Swaps in a minibinder against ribosomal protein uL13

The target is bacterial large ribosomal subunit protein uL13.

Target sequence: MIARKTHLIDATDRVLGRLASEVAALLHGKNKPDFSPYKDIGDFVIIKNVKNLKITGRKMKQKEYFRHSGFLGGVRLTPFKKLFKENPAEVFKKAVYGMLPKNKLRKKMIKRLKILNAR

Starting binder: SSYAERREIAYAEFEFKFEDYLDELEERYGPLSDAERKRIFNEAYDKFNAYMDANPDDPDVDAFFADL

All structures and binding outcomes here are computed predictions, not experimental measurements.

Trial 1 makes F16Y and K17R in the starting binder, the initial baseline. In its first helix, F16 lies against target F44, I46, R112, L113 and K114, and K17 touches target F44. Provided both swaps are present, the binder's hold is predicted to loosen sharply. No reliable complex emerges; tyrosine's hydroxyl may fit this largely nonpolar patch poorly.

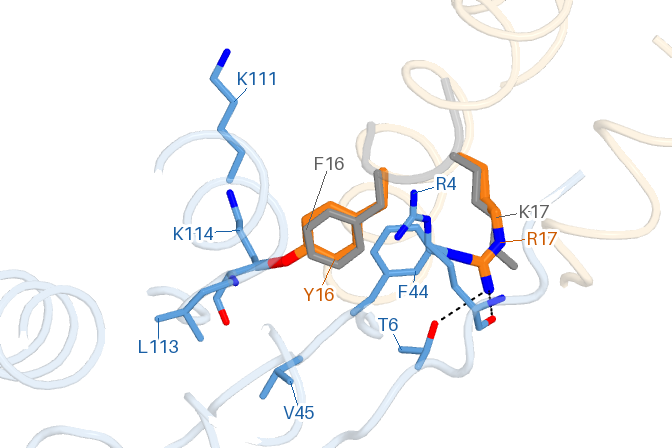
F16Y and K17R, with old side chains gray, new ones orange, and target residues including F44 and K114 blue. Here and below, any dashes link polar atoms that lie close in one sampled model; some don't hold up in repeat predictions, and the text doesn't count them.

Trial 2 combines E13Q and K17Q. Binder E13 hydrogen-bonds to target T6, while K17 meets target F44. The variant is predicted to be far looser than the baseline. Its placement is uncertain, so contacts cannot explain the loss.

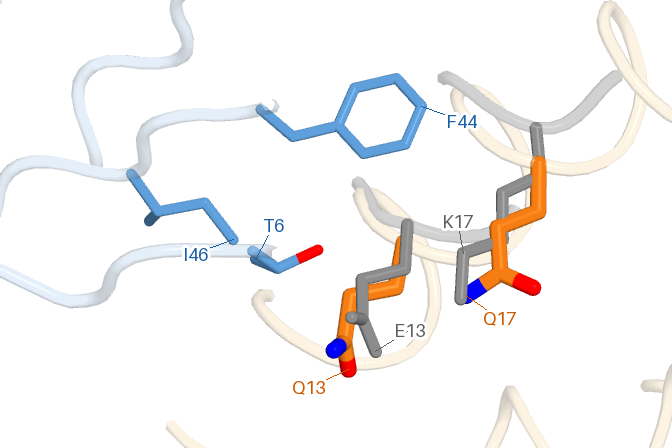
E13Q and K17Q near target T6, F44 and I46.

Trial 3 introduces I9W, F16I and E24I. Binder I9 touches target L8 and I46, F16 covers the target's F44 patch, and E24 grazes target M1. The swaps likely make a much looser binder, with no dependable modelled arrangement. Bulky tryptophan or branched isoleucine could disturb the fit.

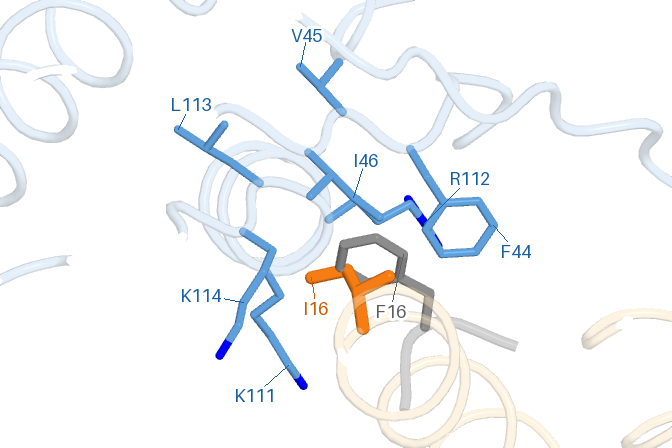
F16I near target F44, I46 and K114.

Trial 4 applies I9E, E13I and F16N, at residues meeting the target's L8, T6 and F44 regions respectively. Owing to these swaps, the predicted complex weakens greatly. No trustworthy contacts are available, though a charge beside target L8 is plausibly costly.

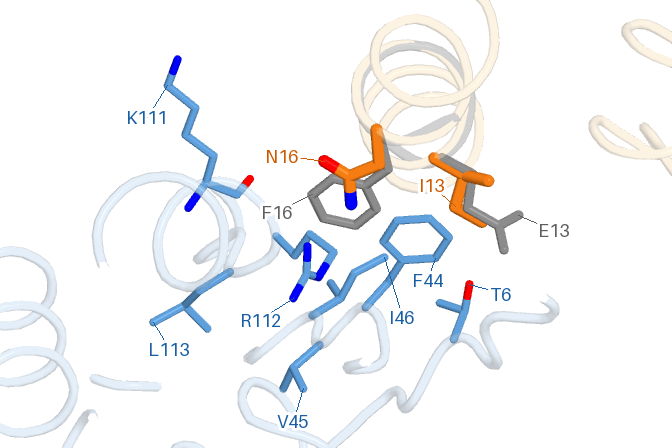
F16N and E13I, overlaid on the baseline pose, near target T6 and F44.

Trial 5 makes F16G, K17R and D23T. Binder F16 and K17 share target F44, and D23 forms a salt bridge with target K108. In the model, the swaps weaken binding. G16 only brushes target F44 and T23 has no lasting partner, losses that probably outweigh new links from R17 to the target R4 backbone and from binder E15 to target K114.

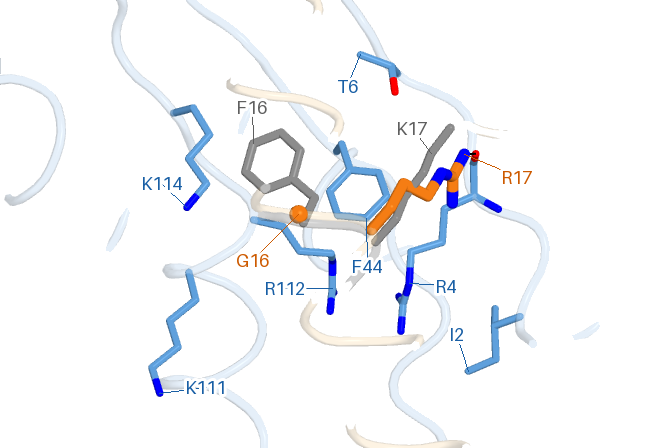
F16G and K17R near target R4, F44 and K114.

Trial 6 pairs E5Y with E24Y. Binder E5 forms a salt bridge with target K48, and E24 skims target M1. With both in place, predicted binding falls. Y24 rests on target M1, but Y5 scarcely reaches target L116, and binder E8 loses its hydrogen bond to target N117. The missing charge pair is a likely cause.

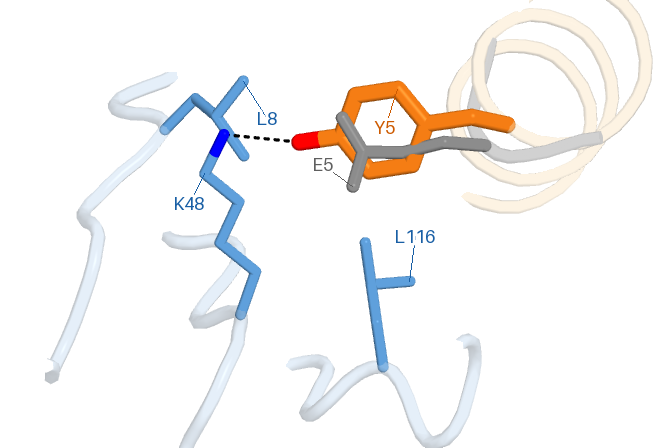
E5Y near target L8, K48 and L116.

Trial 7 makes F16N, at the target's F44 patch, and E24D, beside target M1. Provided both are present, the hold is expected to stay about the same, and neither is kept. N16 touches target F44 and R112 and hydrogen-bonds to K114. That bond and added packing by binder A12 and E15 may offset the lost ring.

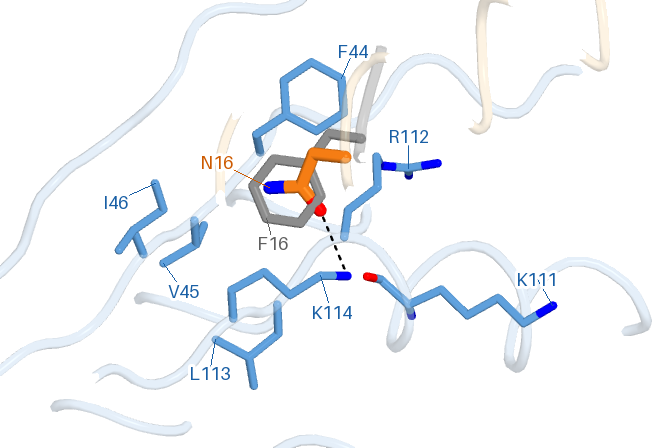
F16N near target F44, R112 and K114.

Trial 8 combines E8R, D20N and K38E. Binder E8 touches target L116 and N117, D20 pairs with target R4, and K38, in the second helix, has no stable contact. This variant is predicted to be much looser than the baseline. It finds no convincing position, perhaps because it removes two acids facing a basic target.

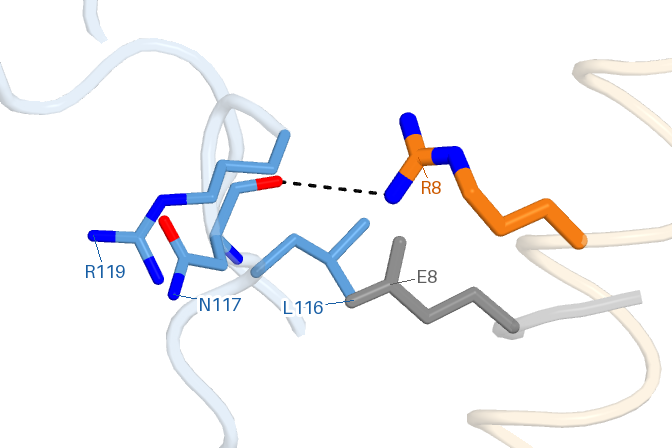
E8R near target L116, N117 and R119.

Trial 9 makes F16L alone, replacing the ring against target F44, I46, R112, L113 and K114. The swap is expected to make a tighter binder, which becomes the baseline. L16 keeps these partners except L113. Binder E15 gains a salt bridge to target K114, although E13 loses its bond to target T6. The smaller nonpolar side chain may let the helix settle better.

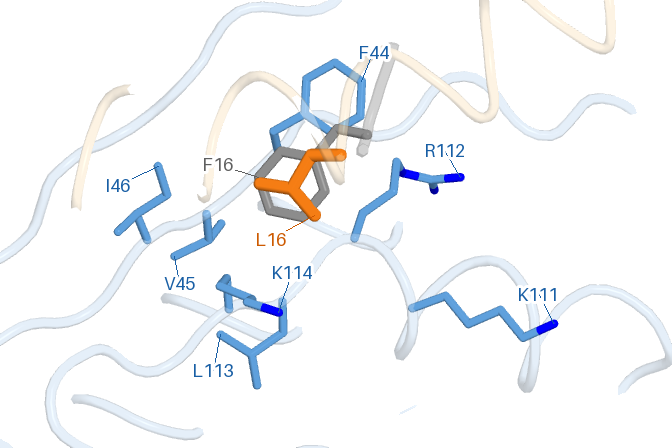
F16L near target F44, I46, R112 and K114.

Trial 10 introduces I9F and L16W. Binder I9 now touches target L8 and L116, and L16 occupies the target's F44 patch. Owing to the pair, the computed complex weakens severely. Its geometry is unresolved; two larger rings may crowd the interface.

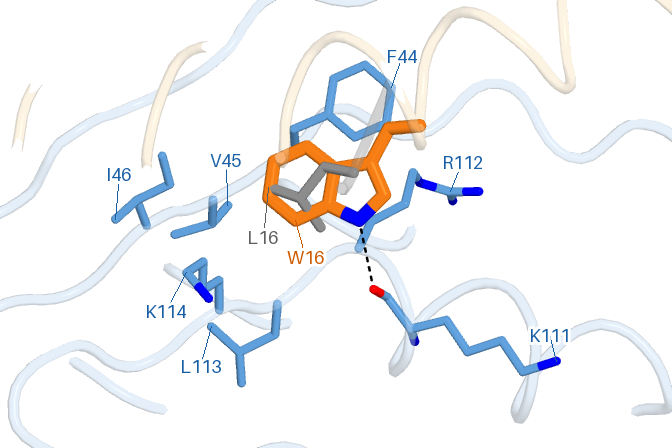
L16W near target F44, I46 and K114.

Trial 11 applies E8L and L16D. Binder E8 touches target L116 and bonds to the N117 backbone, while L16 covers target F44 and I46. The swaps greatly weaken predicted binding. No credible complex results, plausibly because burying aspartate's charge is costly.

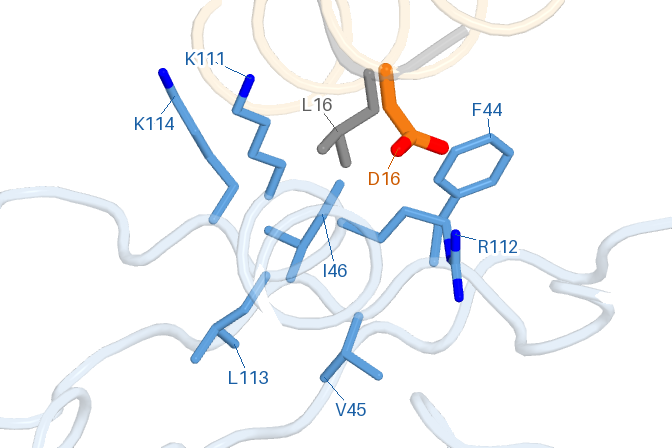
L16D, overlaid on the baseline pose, near target F44 and I46.

Trial 12 makes E24F and Y45R. Binder E24 hardly reaches target M1, and Y45, in the second helix, has no regular target partner. With both in place, predicted binding rises, and both join the baseline. F24 lies against target M1, while R45 stays unengaged. Binder E13 regains its bond to target T6 as E8 loses its bond to target N117. Packing on methionine may explain the gain, but neither swap is tested alone.

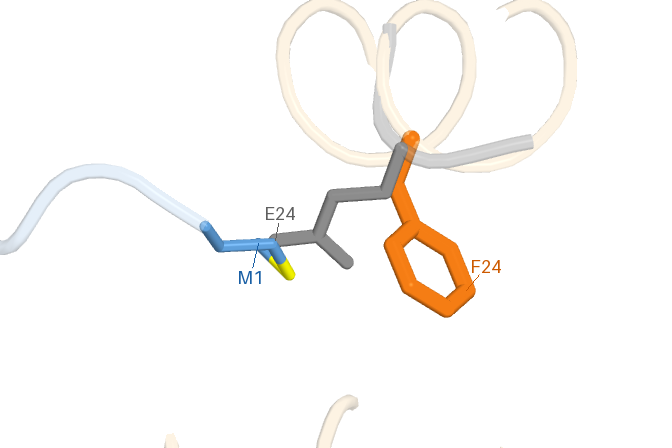
E24F beside target M1.

Trial 13 combines L16F and F24I, at residues resting on the target's F44 patch and M1 respectively. Provided both are present, the modelled hold loosens markedly. F16 reaches target L113 again, but I24 leaves target M1 and binder E15 loses its bridge to target K114. Undoing two apparently useful features probably accounts for this.

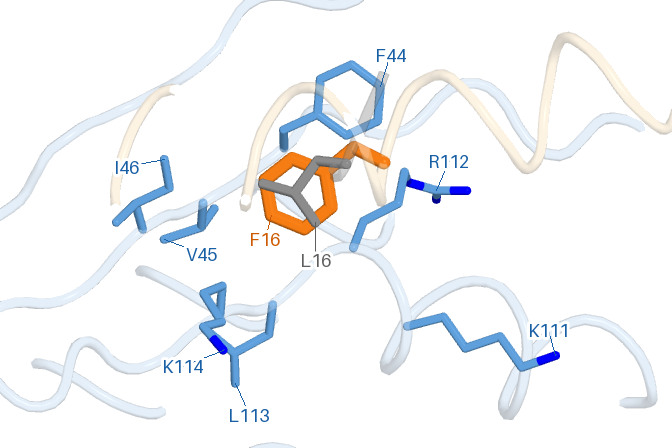
L16F near target F44, L113 and K114.

Trial 14 introduces K17R, R28E and Y29N. Binder K17 touches target F44; R28 and Y29, late in the first helix, lack stable target contacts. The variant is predicted to be tighter than the baseline and replaces it. R17 still meets target F44, and E28 and N29 remain unengaged. However, binder D23 and E27 gain salt bridges to target K111 and K108 respectively, and D20 reaches target F44. A more acidic helix end may favor these lysines, though no swap is isolated.

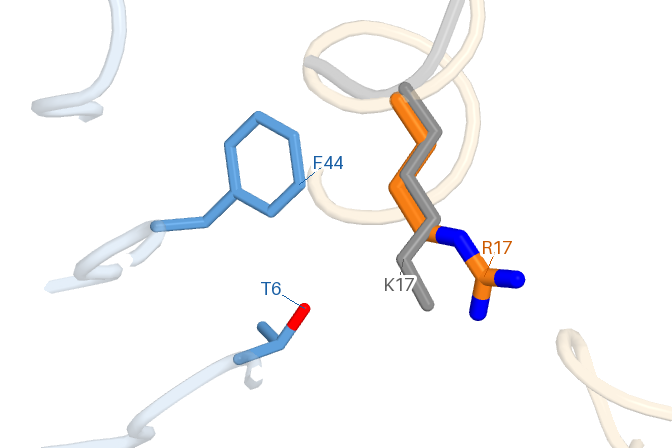
K17R near target T6 and F44.

Trial 15 makes L16W alone, where leucine touches target F44, I46, R112 and K114. The swap is expected to make a far looser binder. W16 keeps those partners and bonds to the target K111 backbone, but binder A12, E15 and D20 lose their links to target I46, K114 and F44 respectively. The large ring seemingly displaces its neighbors.

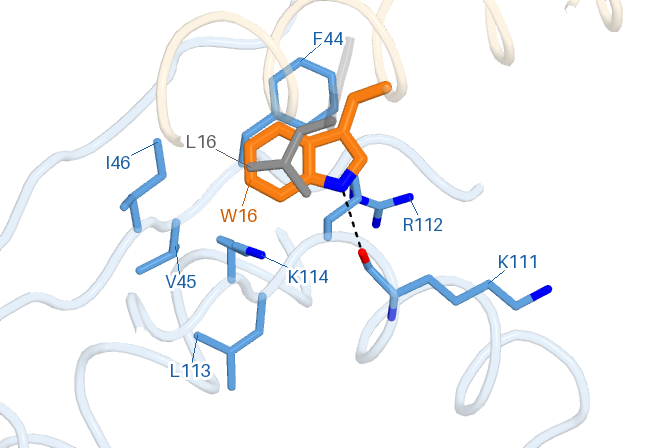
L16W near target F44, K111 and K114.

Trial 16 applies I9R, D20W and F24Y. Binder I9 touches target L8, D20 pairs with target R4, and F24 meets target M1. Owing to these swaps, the predicted complex weakens drastically. The binder cannot be placed reliably; losing the salt bridge and putting charge beside leucine may both contribute.

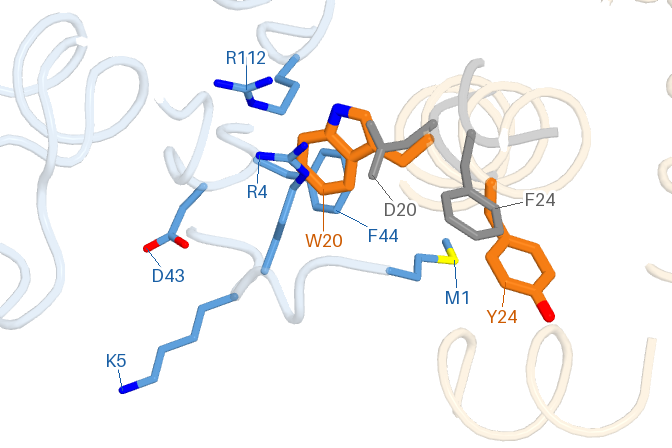
D20W and F24Y, overlaid on the baseline pose, near target M1, R4 and F44.

Trial 17 makes E8W, R17I and E27W, at residues contacting target L116, F44 and K108 respectively. In the model, these greatly weaken binding. W8 touches target I115 and L116, and I17 retains target F44, but the salt bridges to target K108 and K111 disappear. Added nonpolar surface apparently cannot replace them.

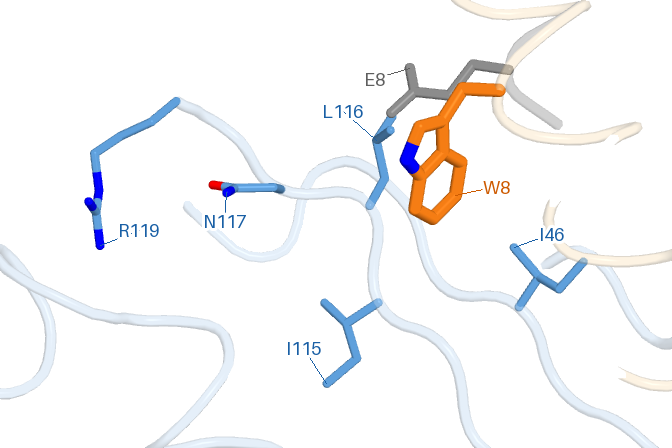
E8W near target I115, L116 and N117.

Trial 18 pairs R17V with D53E. Binder R17 lies on target F44, and D53, in the second helix, has no consistent target contact. With both in place, computed binding falls. V17 still touches target F44 and E53 stays unengaged, but binder A12 loses target I46, as in trial 17. Branched side chains at position 17 may seat the helix less well.

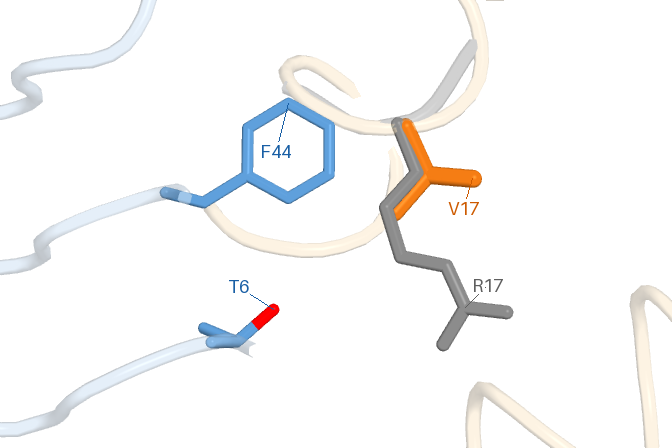
R17V near target T6 and F44.

Trial 19 makes D23Y, replacing the acid paired with target K111. Provided it is present, the hold is predicted to loosen. Y23 finds no lasting partner, and binder E27 also loses its bridge to target K108, suggesting that D23 helps anchor this end of the helix.

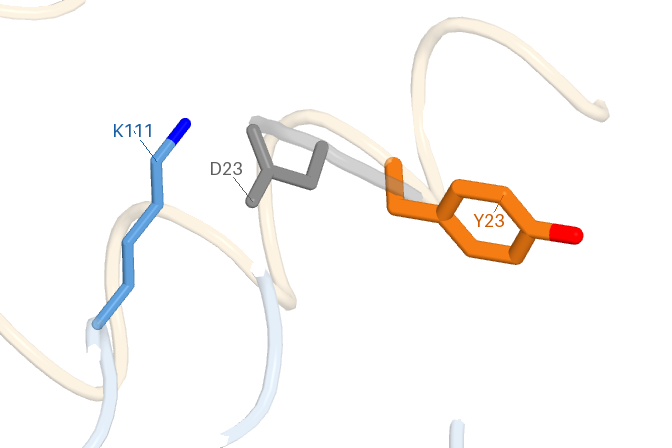
D23Y beside target K111.

The best design is that of trial 14, carrying F16L, K17R, E24F, R28E, Y29N and Y45R. It is predicted to bind far better than the start, with a confidently modelled interface.

Final binder: SSYAERREIAYAEFELRFEDYLDFLEEENGPLSDAERKRIFNEARDKFNAYMDANPDDPDVDAFFADL

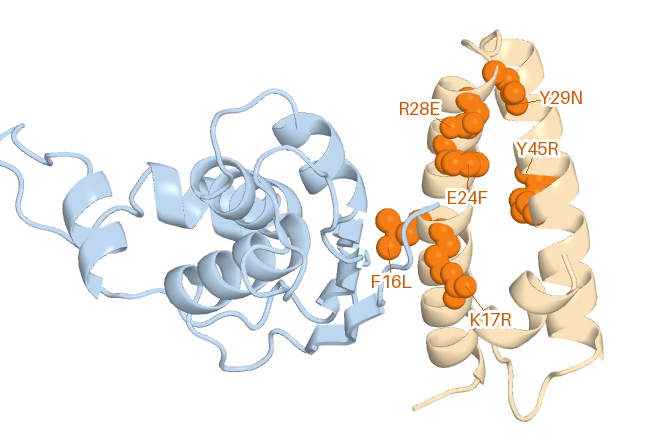
The final complex, with the target pale blue, the binder pale orange and side chains that differ from the start as orange spheres.

The predictions favor a binding helix with a compact nonpolar center and acids along its length. At binder position 16, leucine does best against target F44 and I46; phenylalanine is workable, asparagine is tolerated in one combination, and tryptophan appears too large. Binder I9 and A12 cover target L8 and I46, Y21 and F24 meet target M1, the long R17 side chain lies on target F44, and E13 hydrogen-bonds to target T6.

Binder E5, E15, D20, D23 and E27 pair with target K48, K114, R4, K111 and K108 respectively. The models disfavor trading these acids for aromatics, most clearly at position 23. Charge at position 16, and charge or large rings at position 9, also look unfavorable, although that evidence comes only from combined swaps.